Substitutions in a minibinder against Immunity protein 10

The target is Immunity protein 10 of a polymorphic toxin system from Gammaproteobacteria.

Target sequence: MKEYSAYLTFNDLEATDVEKIKRLAEEYSVQADIGSNYLEFDYVGRDTSRNVVKFFYCLSKVVVDAAGEVACEIVNDDGDNEFEFYSIRNGLLICQVGKIIREAGRVVEF

Starting minibinder: MFSRGDRLDRYRVRALYLFEDRGRPAARVGEAIIAAPSDASRHEVRLIARAAVREEARRLEERYGSGVHAIILSLRRLPQ

This is the structural model for those sequences.
Amino acid sequence: MKEYSAYLTFNDLEATDVEKIKRLAEEYSVQADIGSNYLEFDYVGRDTSRNVVKFFYCLSKVVVDAAGEVACEIVNDDGDNEFEFYSIRNGLLICQVGKIIREAGRVVEF
Amino acid sequence: MFSRGDRLDRYRVRALYLFEDRGRPAARVGEAIIAAPSDASRHEVRLIARAAVREEARRLEERYGSGVHAIILSLRRLPQ
């Protein structure tokens, strides 16, 4: 189960580029609020096909650079939660992975 | 200011704050409750959320003497 949250801003786009991004969102079934200089997205689901990530990859080829990050919290049933953070820079989608690291256990004594 | 916005909705904002504590990497998950006009767009609500998160980041910067990078993890409307 994944929870995505994103608010990205970028240089103003021409209307044709805004329409291109809207068509990409439809292609990948991503429901996003898209303006000429921003994109906002929230989603909870499994995203087994990785359509959310694929959409942001395609977005990186249109907007080239964006401020902000796409946060993805990965909820595991029988493990610690993991995080992925996506940013767009120089036409690339860059992912940074976050994990909870637990230090060695200690015996509790009184 | 806007008469249509007499009613307010409440939202829970969760954010991750990344900084240094005496030279060591540190992280905090924090929550804030914000209010926005009931007719506010999602975009407007997120701008209010970002302002609240930046304010908490400033408090952490003062406390730890370190720049703070903040990332919103979730923004959810609360039931009335």

All structures and binding outcomes here are predicted, and none is measured.

1. The first candidate carries R50H in helix 1 of the binder and is predicted to bind far better than the start, so it becomes the running best. Arginine and histidine both rest against the target's Tyr7, and the contacts alone do not explain the gain. A compact ring may suit this spot better than a long, charged chain.

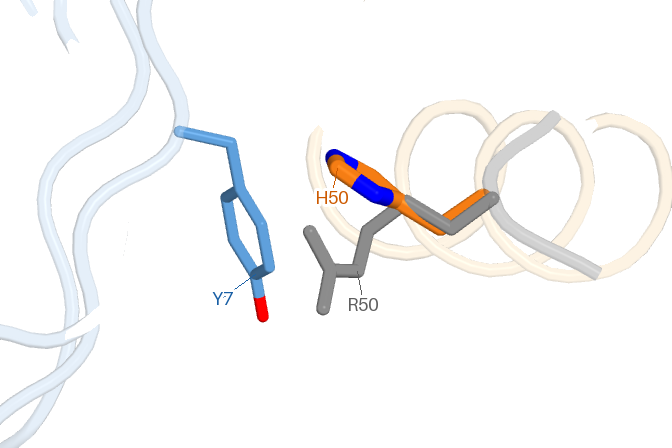
R50H beside target Tyr7, with the old side chain in gray, the new one in orange and the target in blue. These views use one predicted model apiece and draw its polar contacts as dashes; the discussion ignores those that don't recur across predictions.

2. L47S, also in helix 1, is expected to reduce affinity and is dropped. Leucine lies against target Tyr7, whereas serine makes no lasting contact, probably because it offers too little nonpolar surface. Nearby, binder His43 trades a hydrogen bond to Tyr7 for one to target Glu40, and binder Arg42 loses its salt bridge to that glutamate.

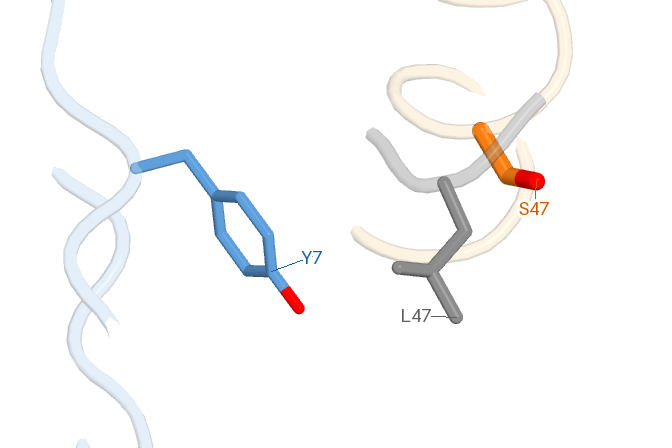
L47S and the target's Tyr7.

3. With S74H in binder strand 3, computed binding goes down, so serine stays. Ser74 sits against target Glu3, and histidine keeps that contact while adding a hydrogen bond. The contacts give no clear reason for the loss, but they show that an extra hydrogen bond need not help.

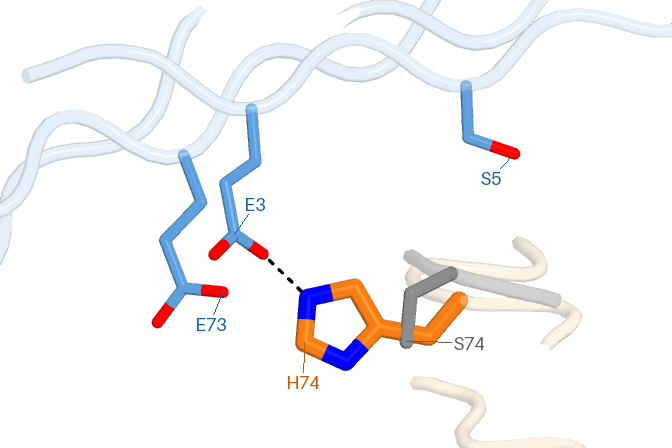
S74H with target Glu3, Ser5 and Glu73.

4. R14M, in binder strand 1, is computed to be strongly unfavorable and is discarded. Arg14 forms a salt bridge with target Glu73, and with methionine the binder can no longer be placed reliably on the target. The charge pair, which a neutral side chain cannot supply, may help anchor the binder at this stage.

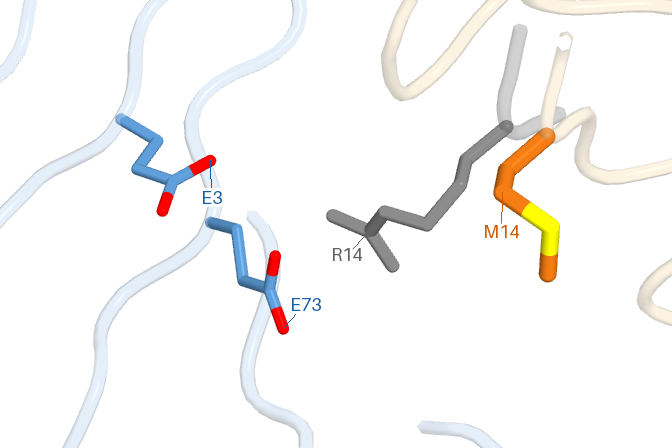
R14M near target Glu3 and Glu73.

5. L47Y returns to helix 1, and predicted affinity is lower than for the running best. Although tyrosine is larger than leucine, it fails to hold the contact with target Tyr7, just as serine did. This suggests that the fit depends on leucine's shape more than on bulk, and Leu47 is retained.

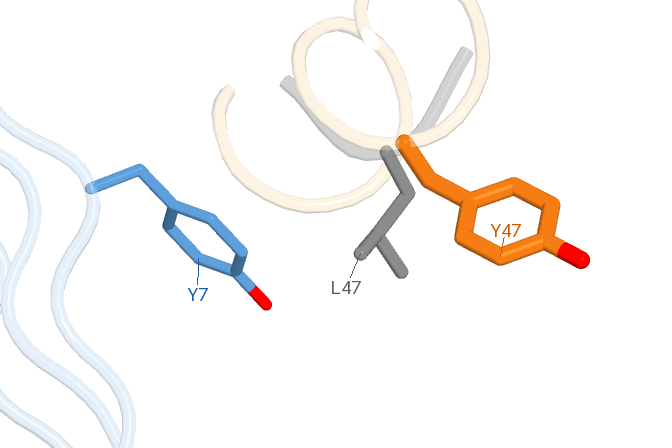
L47Y shown with target Tyr7.

6. R46L, in helix 1, is expected to enhance affinity and joins R50H in the running best. Arg46 had salt bridges to target Glu40 and Asp42 and a hydrogen bond to Ser5. Leucine gives these up and nestles among target Tyr7, Thr9, Tyr38 and Glu40, whose rings and carbon atoms plausibly suit a nonpolar partner. The whole binder shifts as well. Its Arg24 pairs with target Glu103, its Arg42 reaches Tyr38 and its His43 meets Thr9. In exchange, binder Arg14 and Arg42 lose their salt bridges to target Glu73 and Asp42, and His43 loses its hydrogen bond to Tyr7. The gain may therefore reflect the new arrangement as much as leucine's own contacts.

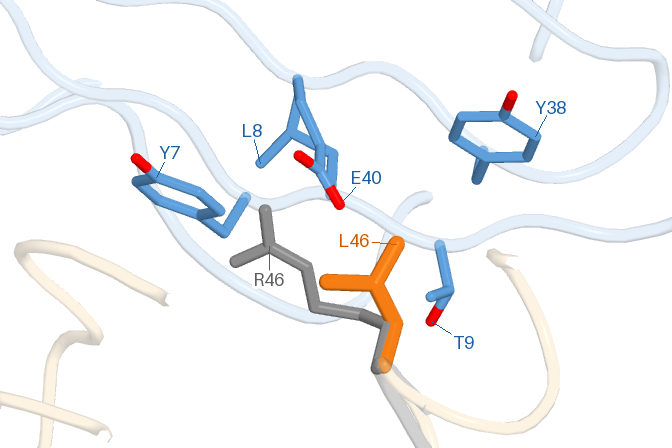
R46L among target Tyr7, Thr9, Tyr38 and Glu40, with the old binder laid onto the new pose.

7. The candidate with L75F, in strand 3, is predicted to bind far worse and is set aside. Binder Leu75 leans on target Tyr7, but the phenylalanine version yields no dependable model of the complex. A rigid, wider ring may not fit where leucine does, though there are no new contacts to confirm this.

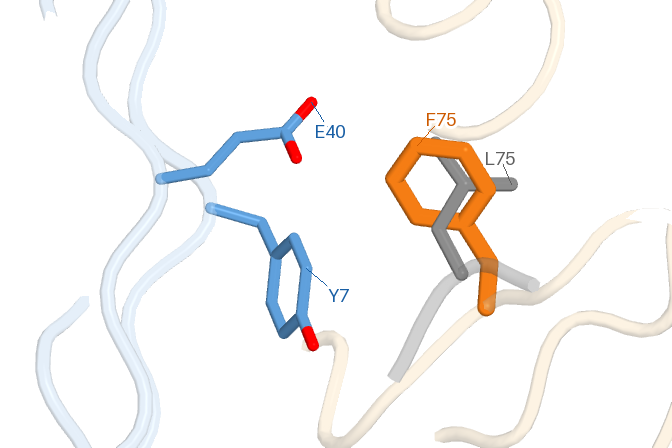
L75F beside target Tyr7 and Glu40.

8. This candidate combines R24V in strand 2, H43T in helix 1 and I72L in strand 3, and computed binding goes down sharply. Val24 only grazes target Glu103, where arginine made a salt bridge. Thr43 keeps the hydrogen bond to target Asn37 but lacks histidine's packing against Thr9 and Tyr38, while Leu72 touches target Tyr7 as isoleucine did. The lost contacts could matter, but no single substitution can be blamed, and none is kept.

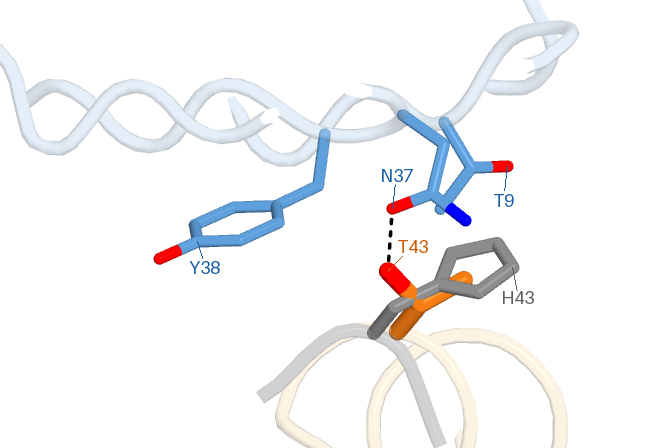
H43T with target Thr9, Asn37 and Tyr38.

9. L75K leaves predicted affinity about the same, and the running best keeps leucine. Lysine still lies against target Tyr7 and adds a salt bridge to Glu40, while binder Arg42 gains one to target Asp33. Binder Leu46, however, loses contact with target Tyr38 and Glu40. The new charge pairs may simply offset the lost packing.

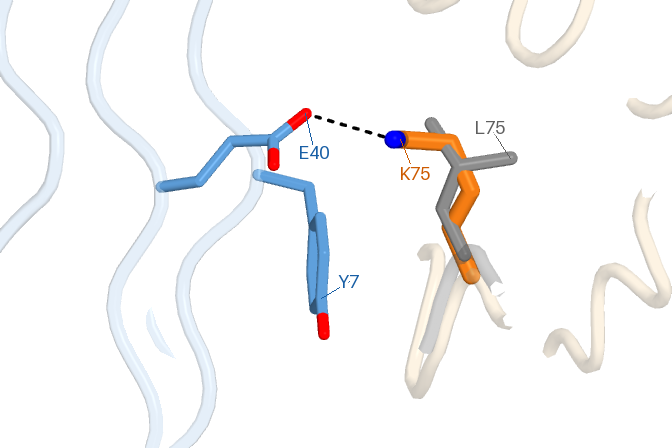
L75K alongside target Tyr7 and Glu40.

10. R42K and H43F in helix 1, together with H69N in strand 3, are computed to be favorable, and all three enter the running best. Lys42 preserves arginine's packing against target Tyr38 and Glu40 and its salt bridge to the latter. Phe43 covers target Thr9, Asn37 and Tyr38 without histidine's hydrogen bond to Asn37. Binder Asn69 keeps a hydrogen bond to target Glu69 but no longer packs against it. A more hydrophobic ring at position 43 is one plausible source of the gain, although the credit belongs to the set.

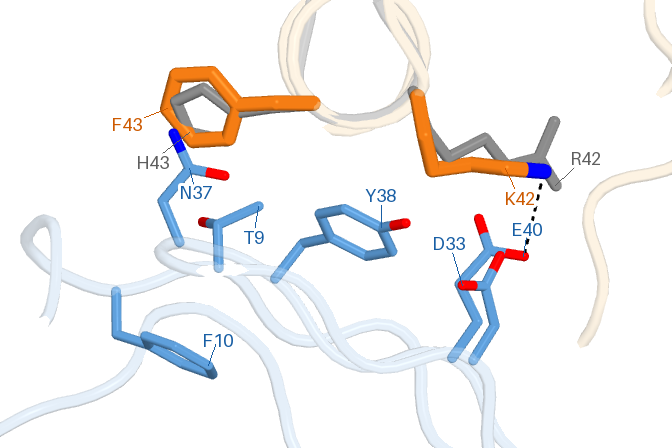
H43F and R42K with target Thr9, Asn37, Tyr38 and Glu40.

11. With S74G in strand 3, computed binding is essentially unchanged, and the substitution is not carried forward. In the shifted pose, serine and glycine alike only brush target Tyr7, so removing the side chain probably costs little. Neighboring binder Leu73 gains a backbone hydrogen bond to target Ser5, with no evident net benefit.

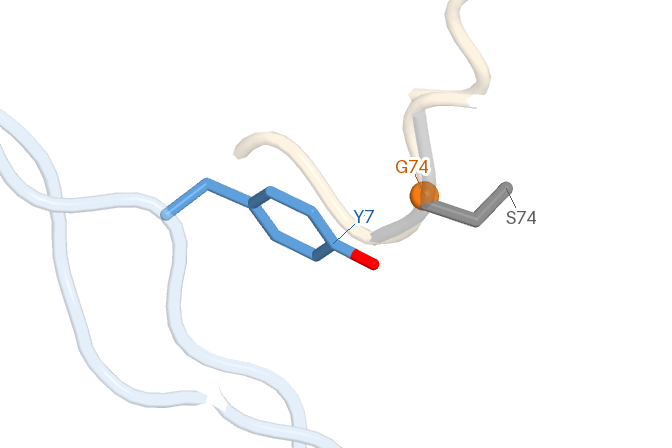
S74G near the target's Tyr7.

12. L18A in strand 1, with I72V and L73R in strand 3, is expected to reduce affinity greatly, and the set is dropped. Ala18 loses leucine's contact with target Phe85, while Val72 still meets target Tyr7. Binder Arg73 makes firmer contacts than leucine did, hydrogen bonding to target Ser5, resting on Ala71 and pairing with Glu73. Lost nonpolar packing at Phe85 may outweigh these additions, but the substitutions are not tested separately.

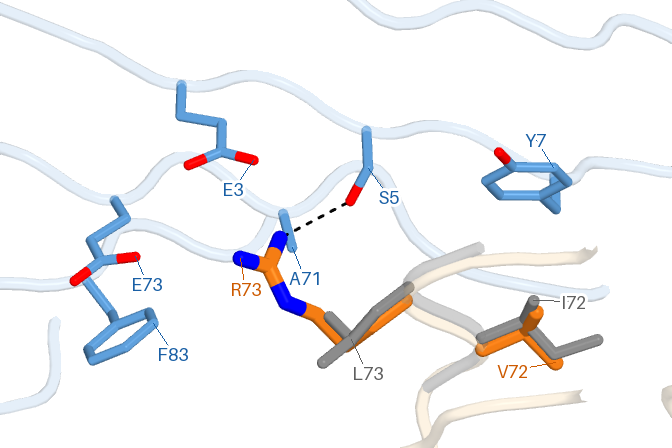
L73R and I72V with target Ser5, Tyr7, Ala71 and Glu73.

13. For F43D in helix 1, predicted affinity is much lower, so Phe43 remains. Its ring spreads over target Thr9, Asn37 and Tyr38, whereas the aspartate candidate has no trustworthy bound arrangement. A short, charged side chain probably cannot cover this patch as histidine and phenylalanine do, and it is costly to pull away from water.

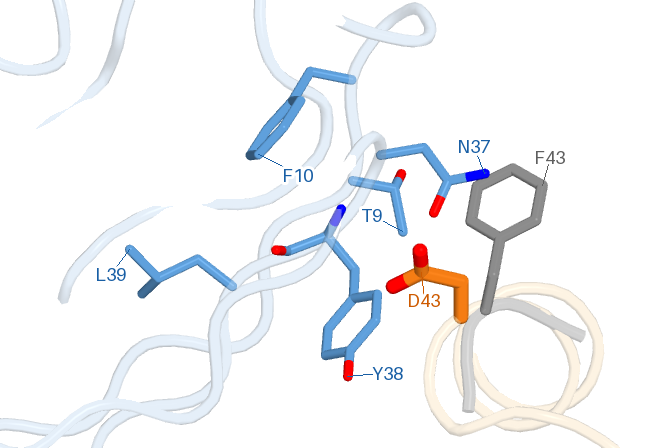
F43D laid onto the earlier design's pose, near target Thr9, Asn37 and Tyr38.

14. H50R restores the starting residue in helix 1 and is computed to be highly unfavorable. By now, binder His50 forms a hydrogen bond to the backbone of target Tyr7. Arginine also does so and adds bonds to target Thr9 and the Ala67 backbone, while binder Lys42 loses its packing against target Glu40. These contacts do not readily explain so large a loss, which may reflect the cost of confining a flexible, charged chain. His50 stays, in agreement with the first candidate.

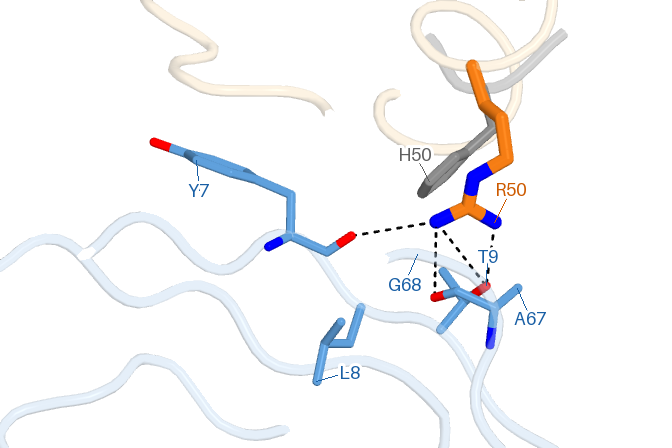
H50R with target Tyr7, Thr9 and Ala67.

15. H50S, at the same position, is predicted to bind worse and is not adopted. Serine appears too short to reach the backbone of target Tyr7 and finds no other stable partner. The penalty is milder than with arginine, suggesting that a missing contact here costs less than an ill-suited side chain.

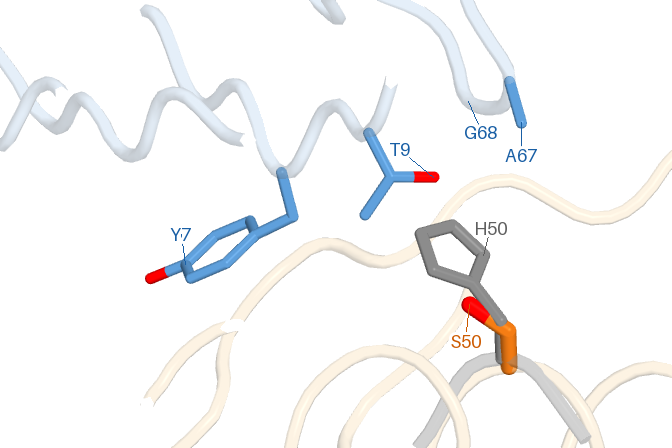
H50S near target Tyr7, Thr9, Ala67 and Gly68.

16. With N69L, I71T and L73F, all in binder strand 3, computed binding goes down steeply, and the running best stands. Leu69 touches target Glu69 but loses asparagine's hydrogen bond. Thr71 supplies a bond to that glutamate while keeping isoleucine's contacts with it and with target Phe85. Phe73, like leucine, only skims the target, and binder Pro25 gains a contact with target Ile101. Exchanging the polar and nonpolar roles of positions 69 and 71 may be costly, but the cause is not isolated.

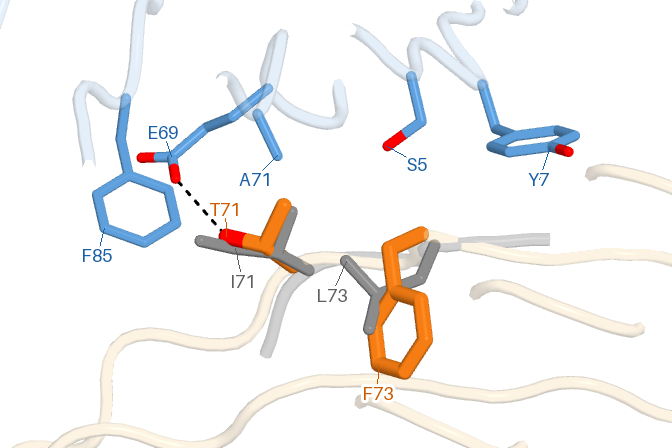
I71T and L73F with target Ser5, Tyr7, Glu69 and Phe85.

17. I71E alone is predicted to bind far worse, so isoleucine is kept. Binder Ile71 lies against target Glu69 and Phe85, and with glutamate the position of the binder becomes uncertain. The substitution would remove nonpolar surface from the Phe85 ring and put a negative charge beside Glu69, either of which could explain the result.

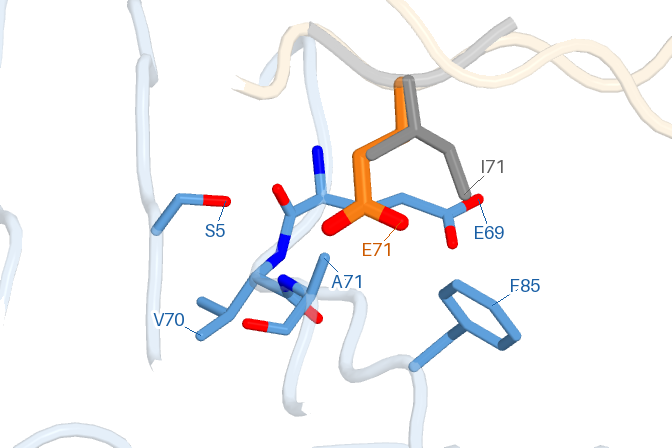
I71E overlaid on the earlier design's pose, with target Glu69, Ala71 and Phe85.

18. R24H in strand 2, K42L in helix 1 and L75E in strand 3 together give much lower predicted affinity and are discarded. No reliable complex emerges, so only the old contacts offer clues. Binder Arg24 by now hardly reaches target Glu103, Lys42 pairs with target Glu40, and Leu75 rests on target Tyr7. Removing positive charges while adding a negative one probably suits this acidic surface poorly, though each substitution's share is unknown.

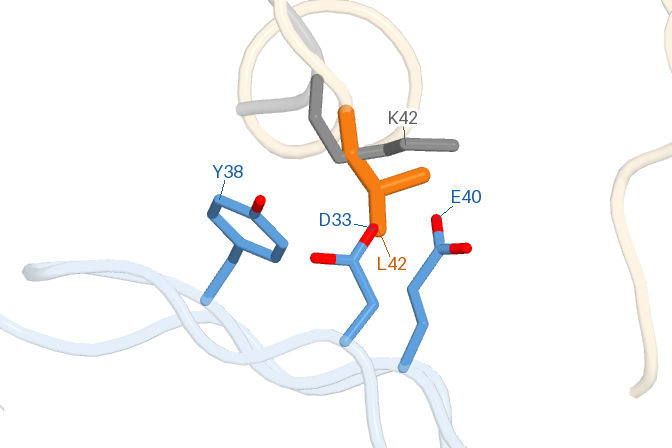
K42L placed on the earlier design's pose, with target Asp33, Tyr38 and Glu40.

19. L75D, in strand 3, is expected to reduce affinity severely and is not kept. Aspartate still touches target Tyr7, as leucine does, but brings its negative charge close to target Glu40. Repulsion is a likely cause, consistent with lysine being tolerated here and with the poor result for the set containing L75E.

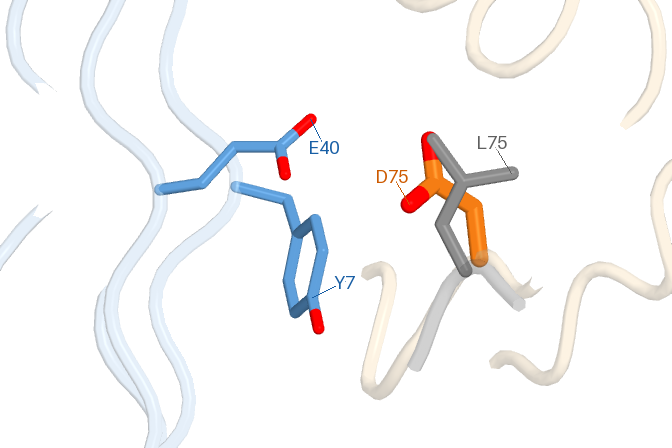
L75D next to target Tyr7 and Glu40.

The best design overall is candidate 10, which carries R42K, H43F, R46L, R50H and H69N. It is predicted to bind far better than the start, and its interface is modelled with confidence.

Final sequence: MFSRGDRLDRYRVRALYLFEDRGRPAARVGEAIIAAPSDASKFEVLLIAHAAVREEARRLEERYGSGVNAIILSLRRLPQ

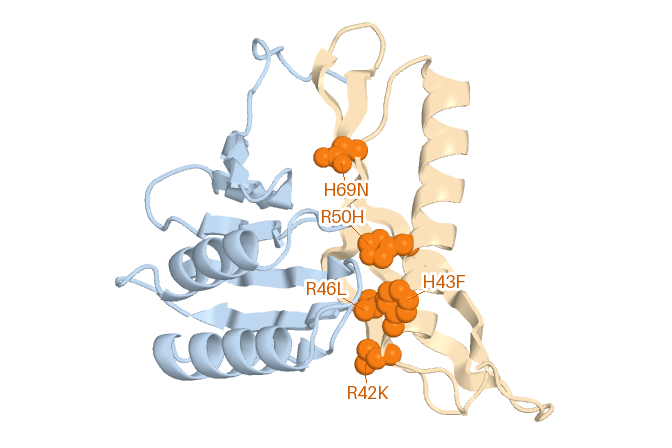
The whole final complex, with the target in pale blue, the binder in pale orange and the side chains that differ from the start as orange spheres.

The predictions favor a binder whose helix 1 covers the target's Tyr7, Thr9 and Tyr38 with nonpolar side chains: leucine at position 46 and a ring, here phenylalanine, at 43. Beside them, a positive residue at 42 pairs with target Glu40, and histidine at 50, preferred over both arginine and serine, bonds to the Tyr7 backbone. Binder Leu47 and Arg14 are also favored over their replacements, although they were tested only before the pose shifted.

On the binder's strands, the favored design sets nonpolar Leu16, Leu18 and Ile71 against target Phe85, and Ile72 and Leu75 against target Tyr7. Hydrogen bonds run from binder Asn69 to target Glu69 and from binder Arg76 to Tyr7. Position 75 also accepts lysine, and position 74 accepts glycine.

The predictions argue against acidic side chains at binder positions 43, 71 and 75, and against phenylalanine at 75. They also give little reason to pursue extra hydrogen bonds or salt bridges for their own sake, since several candidates gain them without any rise in predicted affinity.